# Design review of a minibinder against a GAF domain-containing protein

The target is a GAF domain-containing protein, and the sequence used here may represent only one of its domains. Its site spans a helix rich in acidic residues, adjacent strands, and a loop bearing a tryptophan. The starting design, a 93-residue helical minibinder, met this surface with its second and third helices and the loop between them.

Target sequence: MTAKIVEIIRHVLQDVRSSGLEEPRIEDLAWNDDPQALSAMIYSVRDSSGQGVSVRRDLPRAEQLVSVADQVQEWVIEENGPTNSNWPQCPWHPNNHPLAAQLVGAQGVWACPVLRTPAAIIGDLRAKGADE

Starting binder sequence: NIIERVREILEEYLRVLIRLRDEEIDDRRARERIYRMIEEGRRLSREVRGRPGREMFFVFMLLRLLRGALRYPNMREIAEEMIEEARELLREI

Predicted structure:
């Protein structure tokens, strides 16, 4: 069963929220007419501008997650740039490059693009929050 | 016409990438131009909101290309790939 793209976007947006960044609004409106695509839109709460998000329907869930994380990252970096464009921050190179969404085994992770070391599972960038 | 505006932005993007590849402009200057193109793309995305179709598709494809370029710390290193992606999208319009 192919997961709905909106659920995948929400999963990635957990990392945006845990980073203290403003989340976009999701609109469940398909814009890619390729029958092999799942698509939805995200919208800036700031100016109502949007961006499409699209993945291949027939990919494994982890690959869909990596693709969506990559697309959401593009939006986040531009939406918060140029002053806050290093997201997700790489813990080994905090001022050089953001983490990259990658598939490691069967799991989608945020990893350092230089070291190739996973830093977090996508959706769990800050797996433990405050003591509550 | 929204499609014509998308084509015009994409042609300007292609020119910027070629000049970046050929070292006629630096990374900072290229980023400044791309941010201005994205601002226009944002306006277009508001114009097509709620109207799925050819216009929305190409506005979103344009924004994906432009935003995708900004995350690389050295755009010159990937300029050839970005040029090819831009040319492919132009051929579809």
């Amino acid at each position: 069963m192919t997961a709905k793209i909106v659920e995948i976007i929400r999963h990635v947006l957990q990392d945006v929220r845990s980073s203290g960044l403003e989340e976009p609004r999701i609109e469940d409106l398909a814009w890619n007419d390729d029958p092999q695509a799942l698509s939805a839109m995200i919208y800036s709460v700031r100016d109502s501008s949007g961006q499409g998000v699209s993945v291949r329907r027939d990919l494994p869930r982890a690959e869909q997650l990596v693709s969506v994380a990559d697309q959401v990252q593009e939006w986040v970096i531009e939406e918060n740039g140029p002053t806050n464009s290093n997201w997700p921050q790489c813990p080994w190179h905090p001022n050089n490059h953001p983490l990259a969404a990658q598939l490691v085994g069967a799991q989608g992770v945020w990893a350092c693009p230089v070291l190739r070391t996973p830093a977090a599972i996508i959706g769990d960038l800050r797996a433990k929050g405050a003591d509550e | 016409n929204i499609i014509e505006r998308v084509r015009e932005i994409l042609e300007e993007y292609l020119r910027v990438l070629i000049r970046l590849r050929d070292e006629e402009i630096d990374d900072r200057r290229a980023r400044e131009r791309i941010y201005r193109m994205i601002e226009e793309g944002r306006r277009l995305s508001r114009e097509v909101r709620g109207r799925p179709g050819r216009e929305m598709f190409f506005v979103f494809m344009l924004l994906r290309l432009l935003r995708g370029a900004l995350r690389y710390p050295n755009m010159r290193e990937i300029a050839e790939e970005m040029i090819e992606e831009a040319r492919e999208l132009l051929r579809e319009i």

All structures and effects on binding described here were computed, and none was measured. Each mutation was made in the binder, and each mutant was built from the running best and compared with it.

## 1. S45T

S45T was predicted to bind more weakly than the starting design. Ser45, in the binder's second helix, lay against target Gly50 and hydrogen-bonded to its backbone. Threonine kept both interactions, but farther away binder Leu70 lost contact with target Glu78. The added methyl group may have been awkward so close to the target's backbone. Serine was retained.

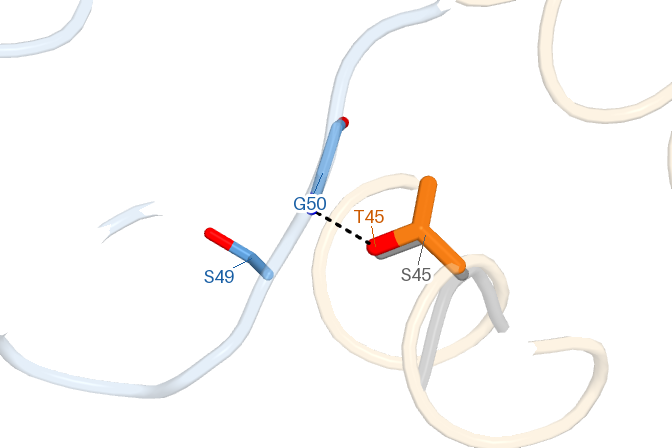
S45T beside target Ser49 and Gly50, with the old side chain in gray, the new one in orange and target residues in blue. In every panel, a dashed line is a polar contact in that particular model; only those that persist from model to model count as bonds in the text.

## 2. Y35F

With Y35F, predicted affinity was far lower. Tyr35, in the second helix, only grazed target Glu78, Gly81 and Pro82, yet removing its hydroxyl left the complex without a reliable modelled arrangement. Such light contacts did not explain so large an effect, and the mutation was dropped.

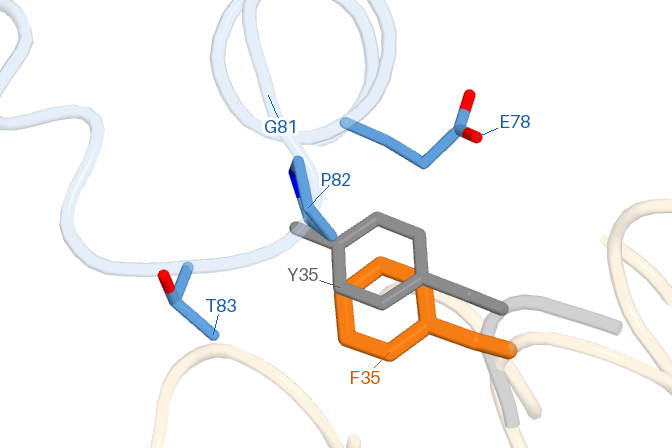
Y35F near target Glu78, Gly81, Pro82 and Thr83.

## 3. S45Y

S45Y was predicted to diminish binding greatly. The mutant could not be placed on the target with confidence, so no new contacts could be assigned. Since threonine had also fared worse, a plausible inference was that the spot against target Gly50 had room for serine and little more. The starting design remained the running best.

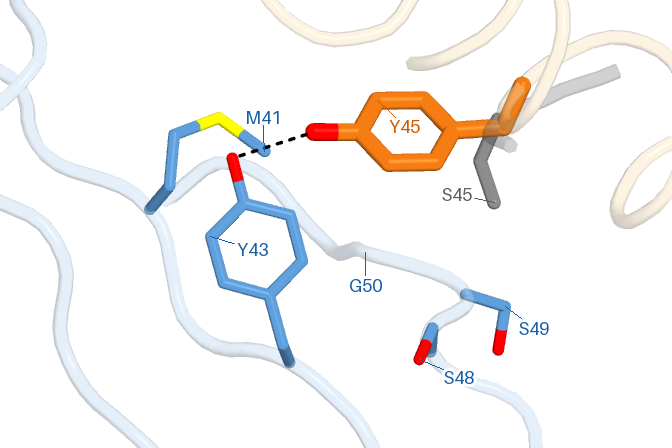
S45Y with target Met41, Tyr43, Ser48, Ser49 and Gly50.

## 4. M61L

The M61L mutant was predicted to bind far worse and was discarded. Met61, in the third helix, rested on target Trp31, whereas leucine made no consistent contact with the target. Binder Arg49 also lost its salt bridge to target Glu27. Both side chains are hydrophobic, so the longer, more flexible shape of methionine may have been what suited this position.

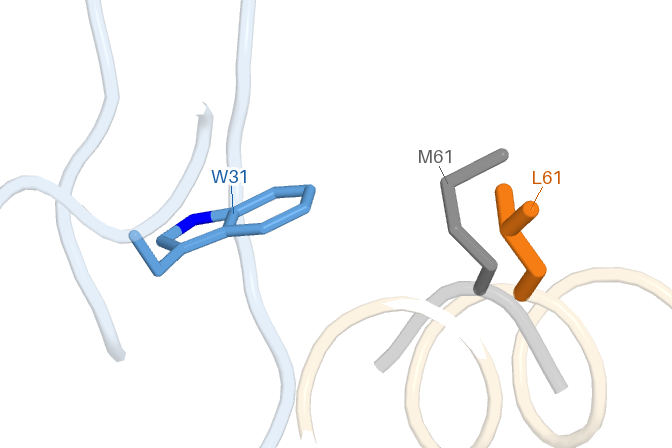
M61L next to target Trp31.

## 5. R67D

R67D was expected to hurt binding severely. From the third helix, Arg67 hydrogen-bonded to target Gln51, lay along Glu74 and Trp75, and formed a salt bridge with Glu78. The aspartate mutant had no dependable docked structure. A short, negative side chain probably both fell short of these partners and repelled the glutamates, and arginine stayed.

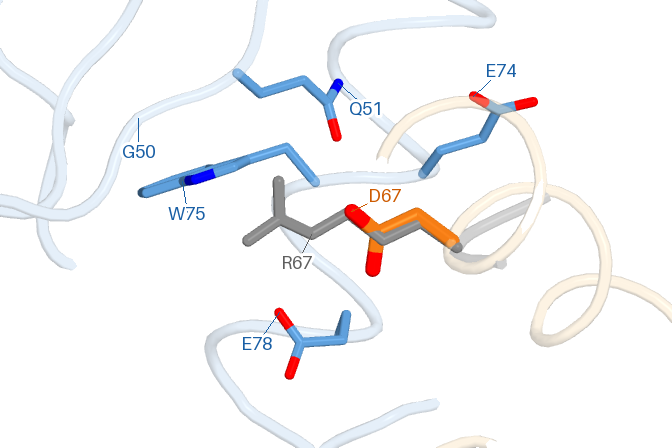
R67D, overlaid on the earlier design's pose, with target Gly50, Gln51, Glu74, Trp75 and Glu78.

## 6. R42K

R42K was predicted to bind more tightly. Arg42, in the second helix, formed salt bridges with target Asp47, Glu78 and Glu79 and hydrogen-bonded to Ser49, but it also sat near the positive charge of target Arg46. Lysine gave up the Asp47 bridge and the hydrogen bond while still touching Ser49 and pairing with both glutamates. It no longer approached target Arg46, and binder Arg67 gained a salt bridge to Glu79.

Relief of charge repulsion, along with that new pairing, may have outweighed the losses. This mutant became the running best.

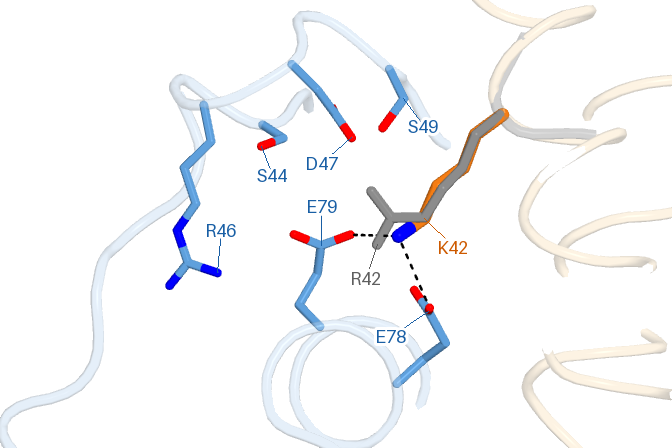
R42K among target Ser44, Arg46, Asp47, Ser49, Glu78 and Glu79.

## 7. R64N

Predicted affinity was lower for R64N. In the running best, Arg64 extended from the third helix to form salt bridges with target Asp70 and Glu74 and to lie against Gln71. The shorter, neutral asparagine only brushed Glu74. Elsewhere, binder Met61 picked up contact with target Trp31, and binder Arg71 lost its hydrogen bond to Gln73. The missing charge pairs were the likeliest cost, and the mutation was not kept.

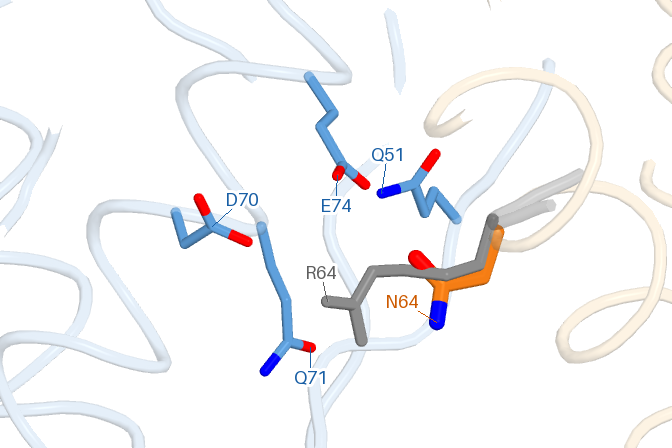
R64N with target Gln51, Asp70, Gln71 and Glu74.

## 8. N1S

N1S left predicted binding about the same. Neither asparagine nor serine at the binder's N-terminus made lasting contact with the target, which fit the neutral result. The running best was unchanged.

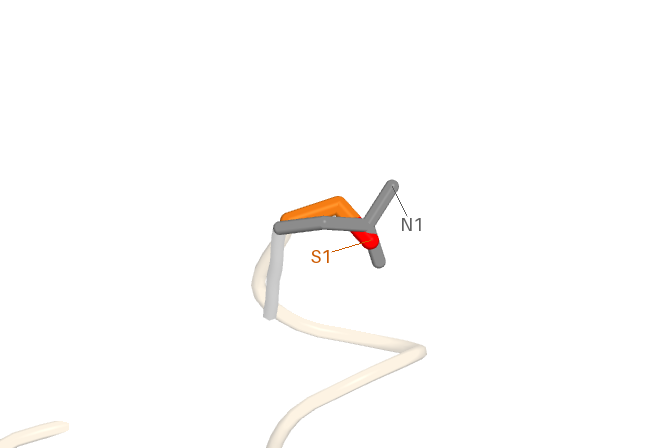
N1S, with no target residue close enough to be drawn.

## 9. R64I

R64I was predicted to bind much more weakly and was set aside. Isoleucine abandoned the salt bridges to target Asp70 and Glu74 and touched Trp31 instead. Binder Met61 also gained contact with Trp31, while binder Arg67 no longer lay against Glu74. Taken with the asparagine result, this suggested that position 64 needed a long, positive side chain, for which extra hydrophobic contact was a poor substitute.

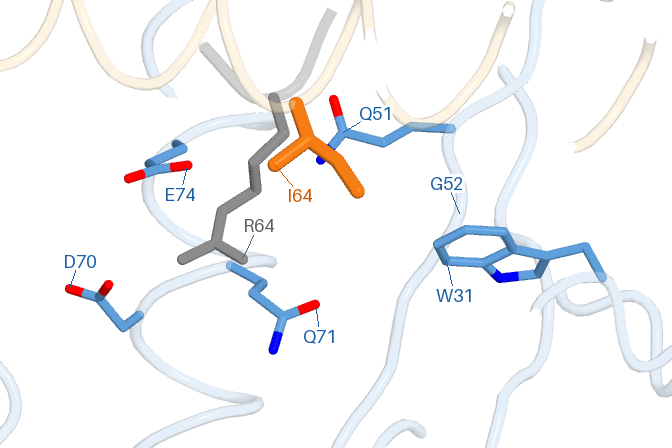
R64I with target Trp31, Gln51, Gly52, Asp70, Gln71 and Glu74.

## 10. F60Y

For F60Y, predicted affinity was far lower. Phe60, in the third helix, nestled among target Trp31, Met41 and the strand from Gly50 to Gly52. With tyrosine, the binding geometry became uncertain. The enclosed site may have offered neither space nor a hydrogen-bonding partner for the added hydroxyl, and phenylalanine was retained.

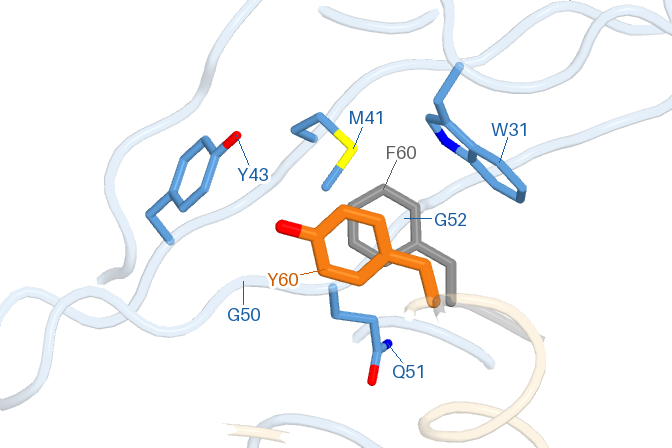
F60Y amid target Trp31, Met41, Tyr43, Gly50, Gln51 and Gly52.

## 11. Y13A

Y13A had essentially no effect on predicted affinity. Position 13 lay in the first helix, where neither side chain engaged the target. Binder Met61 gained contact with target Trp31 and binder Arg64 lost its bridge to Asp70, with no clear net consequence. The mutation was not carried forward.

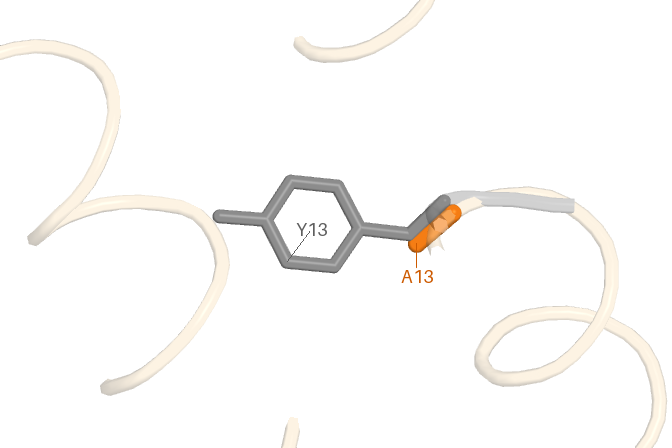
Y13A, with no target residue near enough to be shown.

## 12. I38V

I38V was predicted to boost binding. Ile38, in the second helix, rested against target Glu78, and valine did the same with one fewer carbon. A smaller side chain may have fit more comfortably beside that glutamate, but the unchanged contacts offered no firm explanation. The new running best carried R42K+I38V.

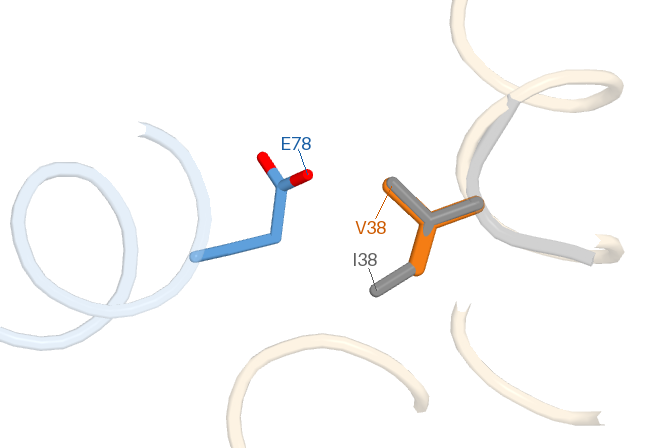
I38V against target Glu78.

## 13. R71Q

The R71Q mutant was predicted to bind far worse. Arg71, in the third helix, formed salt bridges with target Asp70 and Glu74, hydrogen-bonded to Gln73, and lay against Glu74 and Ile77. Glutamine preserved the packing but none of those polar interactions. Shape alone appeared insufficient on this acidic surface, so the mutation was dropped.

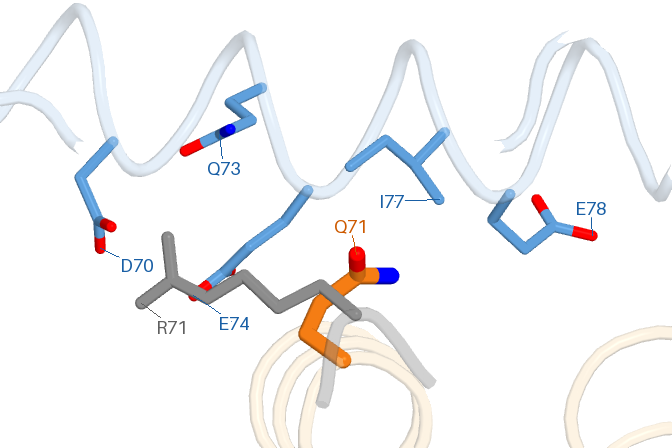
R71Q with target Asp70, Gln73, Glu74, Ile77 and Glu78.

## 14. R71W

R71W was also expected to hurt binding greatly. Tryptophan kept a hydrogen bond to target Gln73 and contact with Ile77, and reached out to Pro98, Ala100 and Pro113. However, the salt bridges to Asp70 and Glu74 disappeared, as did the one between binder Arg46 and target Asp47. The broader footprint apparently could not make up for the lost charge, and the running best stood.

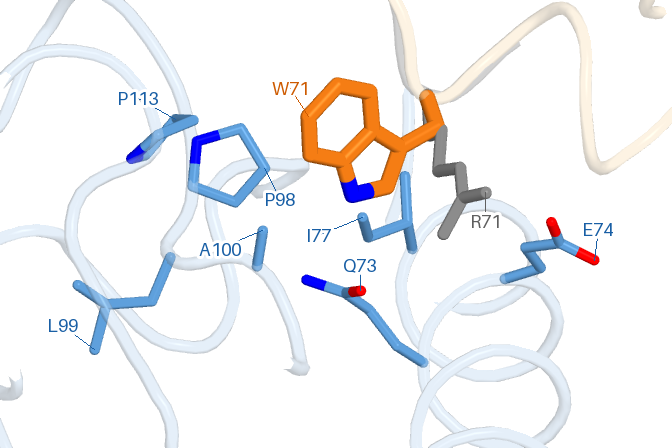
R71W with target Gln73, Glu74, Ile77, Pro98, Leu99, Ala100 and Pro113.

## 15. Y35V

Y35V was predicted to diminish binding sharply. In the running best, Tyr35 leaned on target Pro82, while valine had no stable contact with the target. Binder Arg67 also lost its packing on Glu74 and its salt bridge to Glu79. Because phenylalanine had fared badly too, both the reach of tyrosine and its hydroxyl may have mattered, although the hydroxyl's role remained unexplained. Tyrosine stayed.

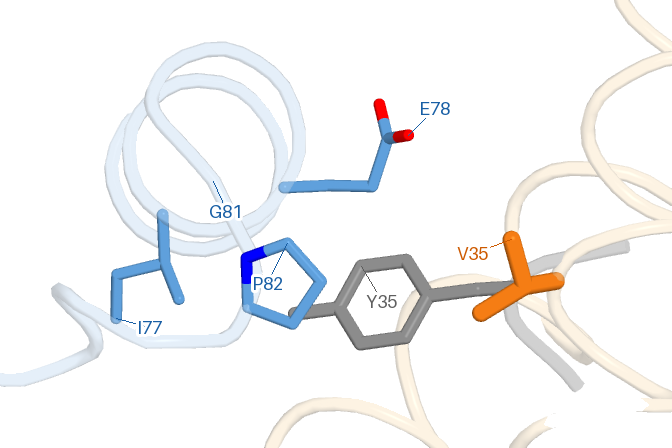
Y35V near target Ile77, Glu78, Gly81 and Pro82.

## 16. G50E

Predicted binding was about the same with G50E. Binder Gly50, in the loop between the second and third helices, only skimmed target Leu29 and Tyr43. Glutamate placed a negative charge near target Glu27, and the salt bridges from binder Arg46 to Asp47 and from binder Arg49 to Glu27 were lost. These seemingly unfavorable changes did not account for the neutral outcome. The mutation was not adopted.

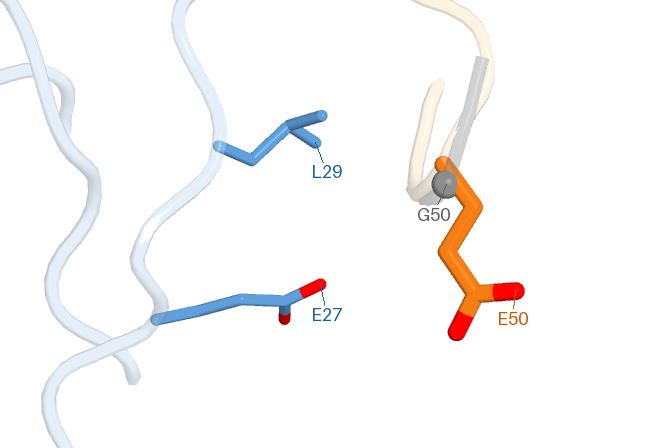
Binder G50E near target Glu27 and Leu29.

## 17. R71K

With R71K, predicted affinity was higher. Lysine kept the salt bridges to target Asp70 and Glu74 and the packing on Glu74 and Ile77, giving up only the hydrogen bond to Gln73. Alongside the glutamine and tryptophan mutants, this pointed to positive charge as the main requirement here, though the contacts did not show why lysine surpassed arginine. The mutation joined the running best.

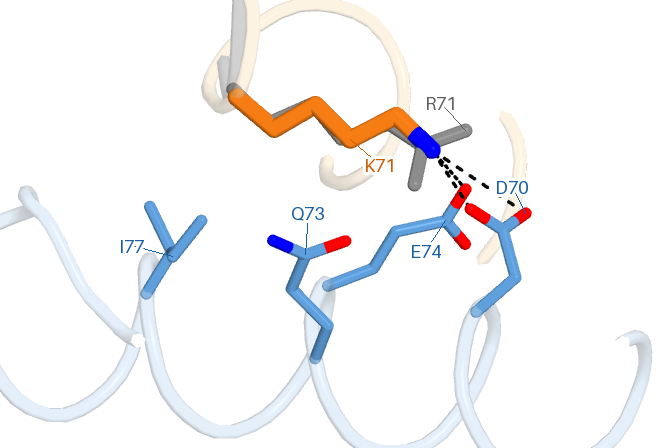
R71K with target Asp70, Gln73, Glu74 and Ile77.

## 18. N1S

N1S, tried again on the updated running best, once more made no appreciable difference to predicted binding. The N-terminal residue stayed out of the interface with either side chain, and asparagine was left in place.

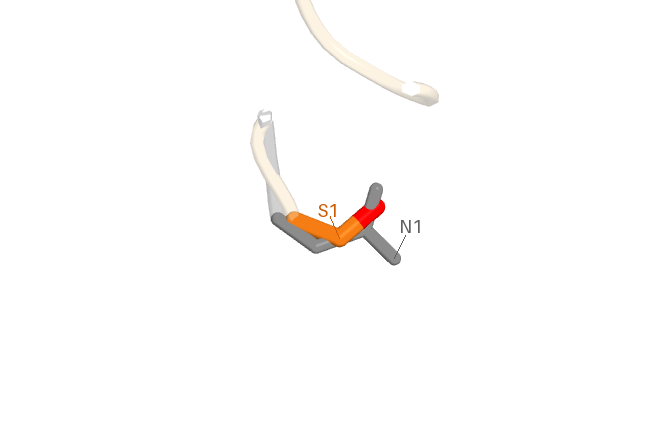
N1S, with no target residue within drawing range.

## 19. M56W

M56W was predicted to bind far more weakly and was discarded. Met56, in the third helix, lay against target Trp31 and Met41, close to binder Phe60. The tryptophan mutant yielded no trustworthy arrangement of the complex. Its large, rigid ring probably could not fit a space that flexible methionine occupied.

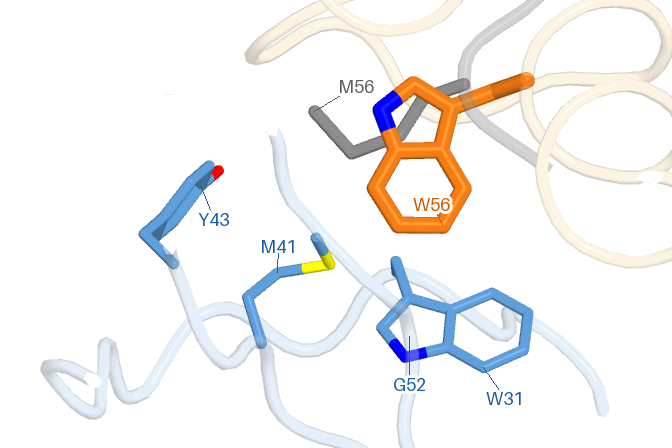
M56W with target Trp31, Met41, Tyr43 and Gly52.

## The resulting design

The best design overall was I38V+R42K+R71K. It was predicted to bind far better than the starting design, and its interface was modelled with confidence. Each retained mutation made a side chain somewhat smaller while preserving its charge or hydrophobic character.

Final binder sequence: NIIERVREILEEYLRVLIRLRDEEIDDRRARERIYRMVEEGKRLSREVRGRPGREMFFVFMLLRLLRGALKYPNMREIAEEMIEEARELLREI

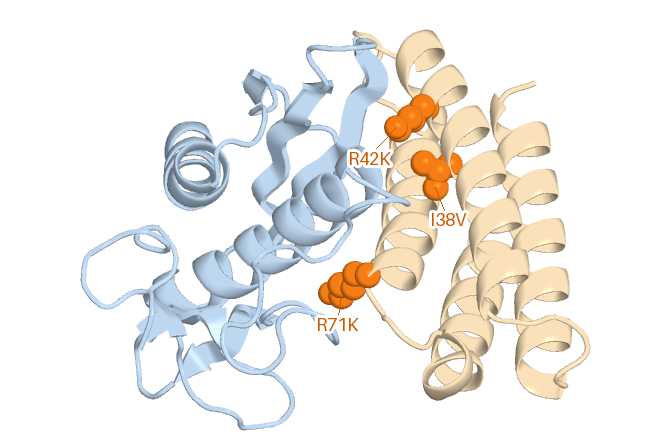
The whole final complex, with the target in pale blue, the binder in pale orange and the side chains that differ from the start as orange spheres.

## What this target wants from a binder

The predictions favored long, positive side chains facing the target's acidic helix. Binder Arg64 and Lys71 paired with target Asp70 and Glu74, while binder Lys42 and Arg67 paired with Glu78 and Glu79. Lysine was preferred to arginine at 42, where target Arg46 lay nearby, and at 71. Every neutral or acidic replacement tried at 64, 67 or 71 lowered predicted affinity, even those that added hydrophobic contacts.

Around target Trp31 and Met41, the predictions favored keeping binder Met56 and Phe60, with Met61 alongside. Binder Phe57 also touched Trp31 but was never varied. In the second helix, they favored a small serine at 45 against the backbone of target Gly50, valine at 38 beside Glu78, and tyrosine at 35 by Pro82. The mutations tried at binder positions 1, 13 and 50 made little difference.

The changes to avoid, according to these predictions, were loss of positive charge along the acidic helix, added bulk at 45, 56 or 60, leucine at 61, and trimming of Tyr35, even by its hydroxyl alone.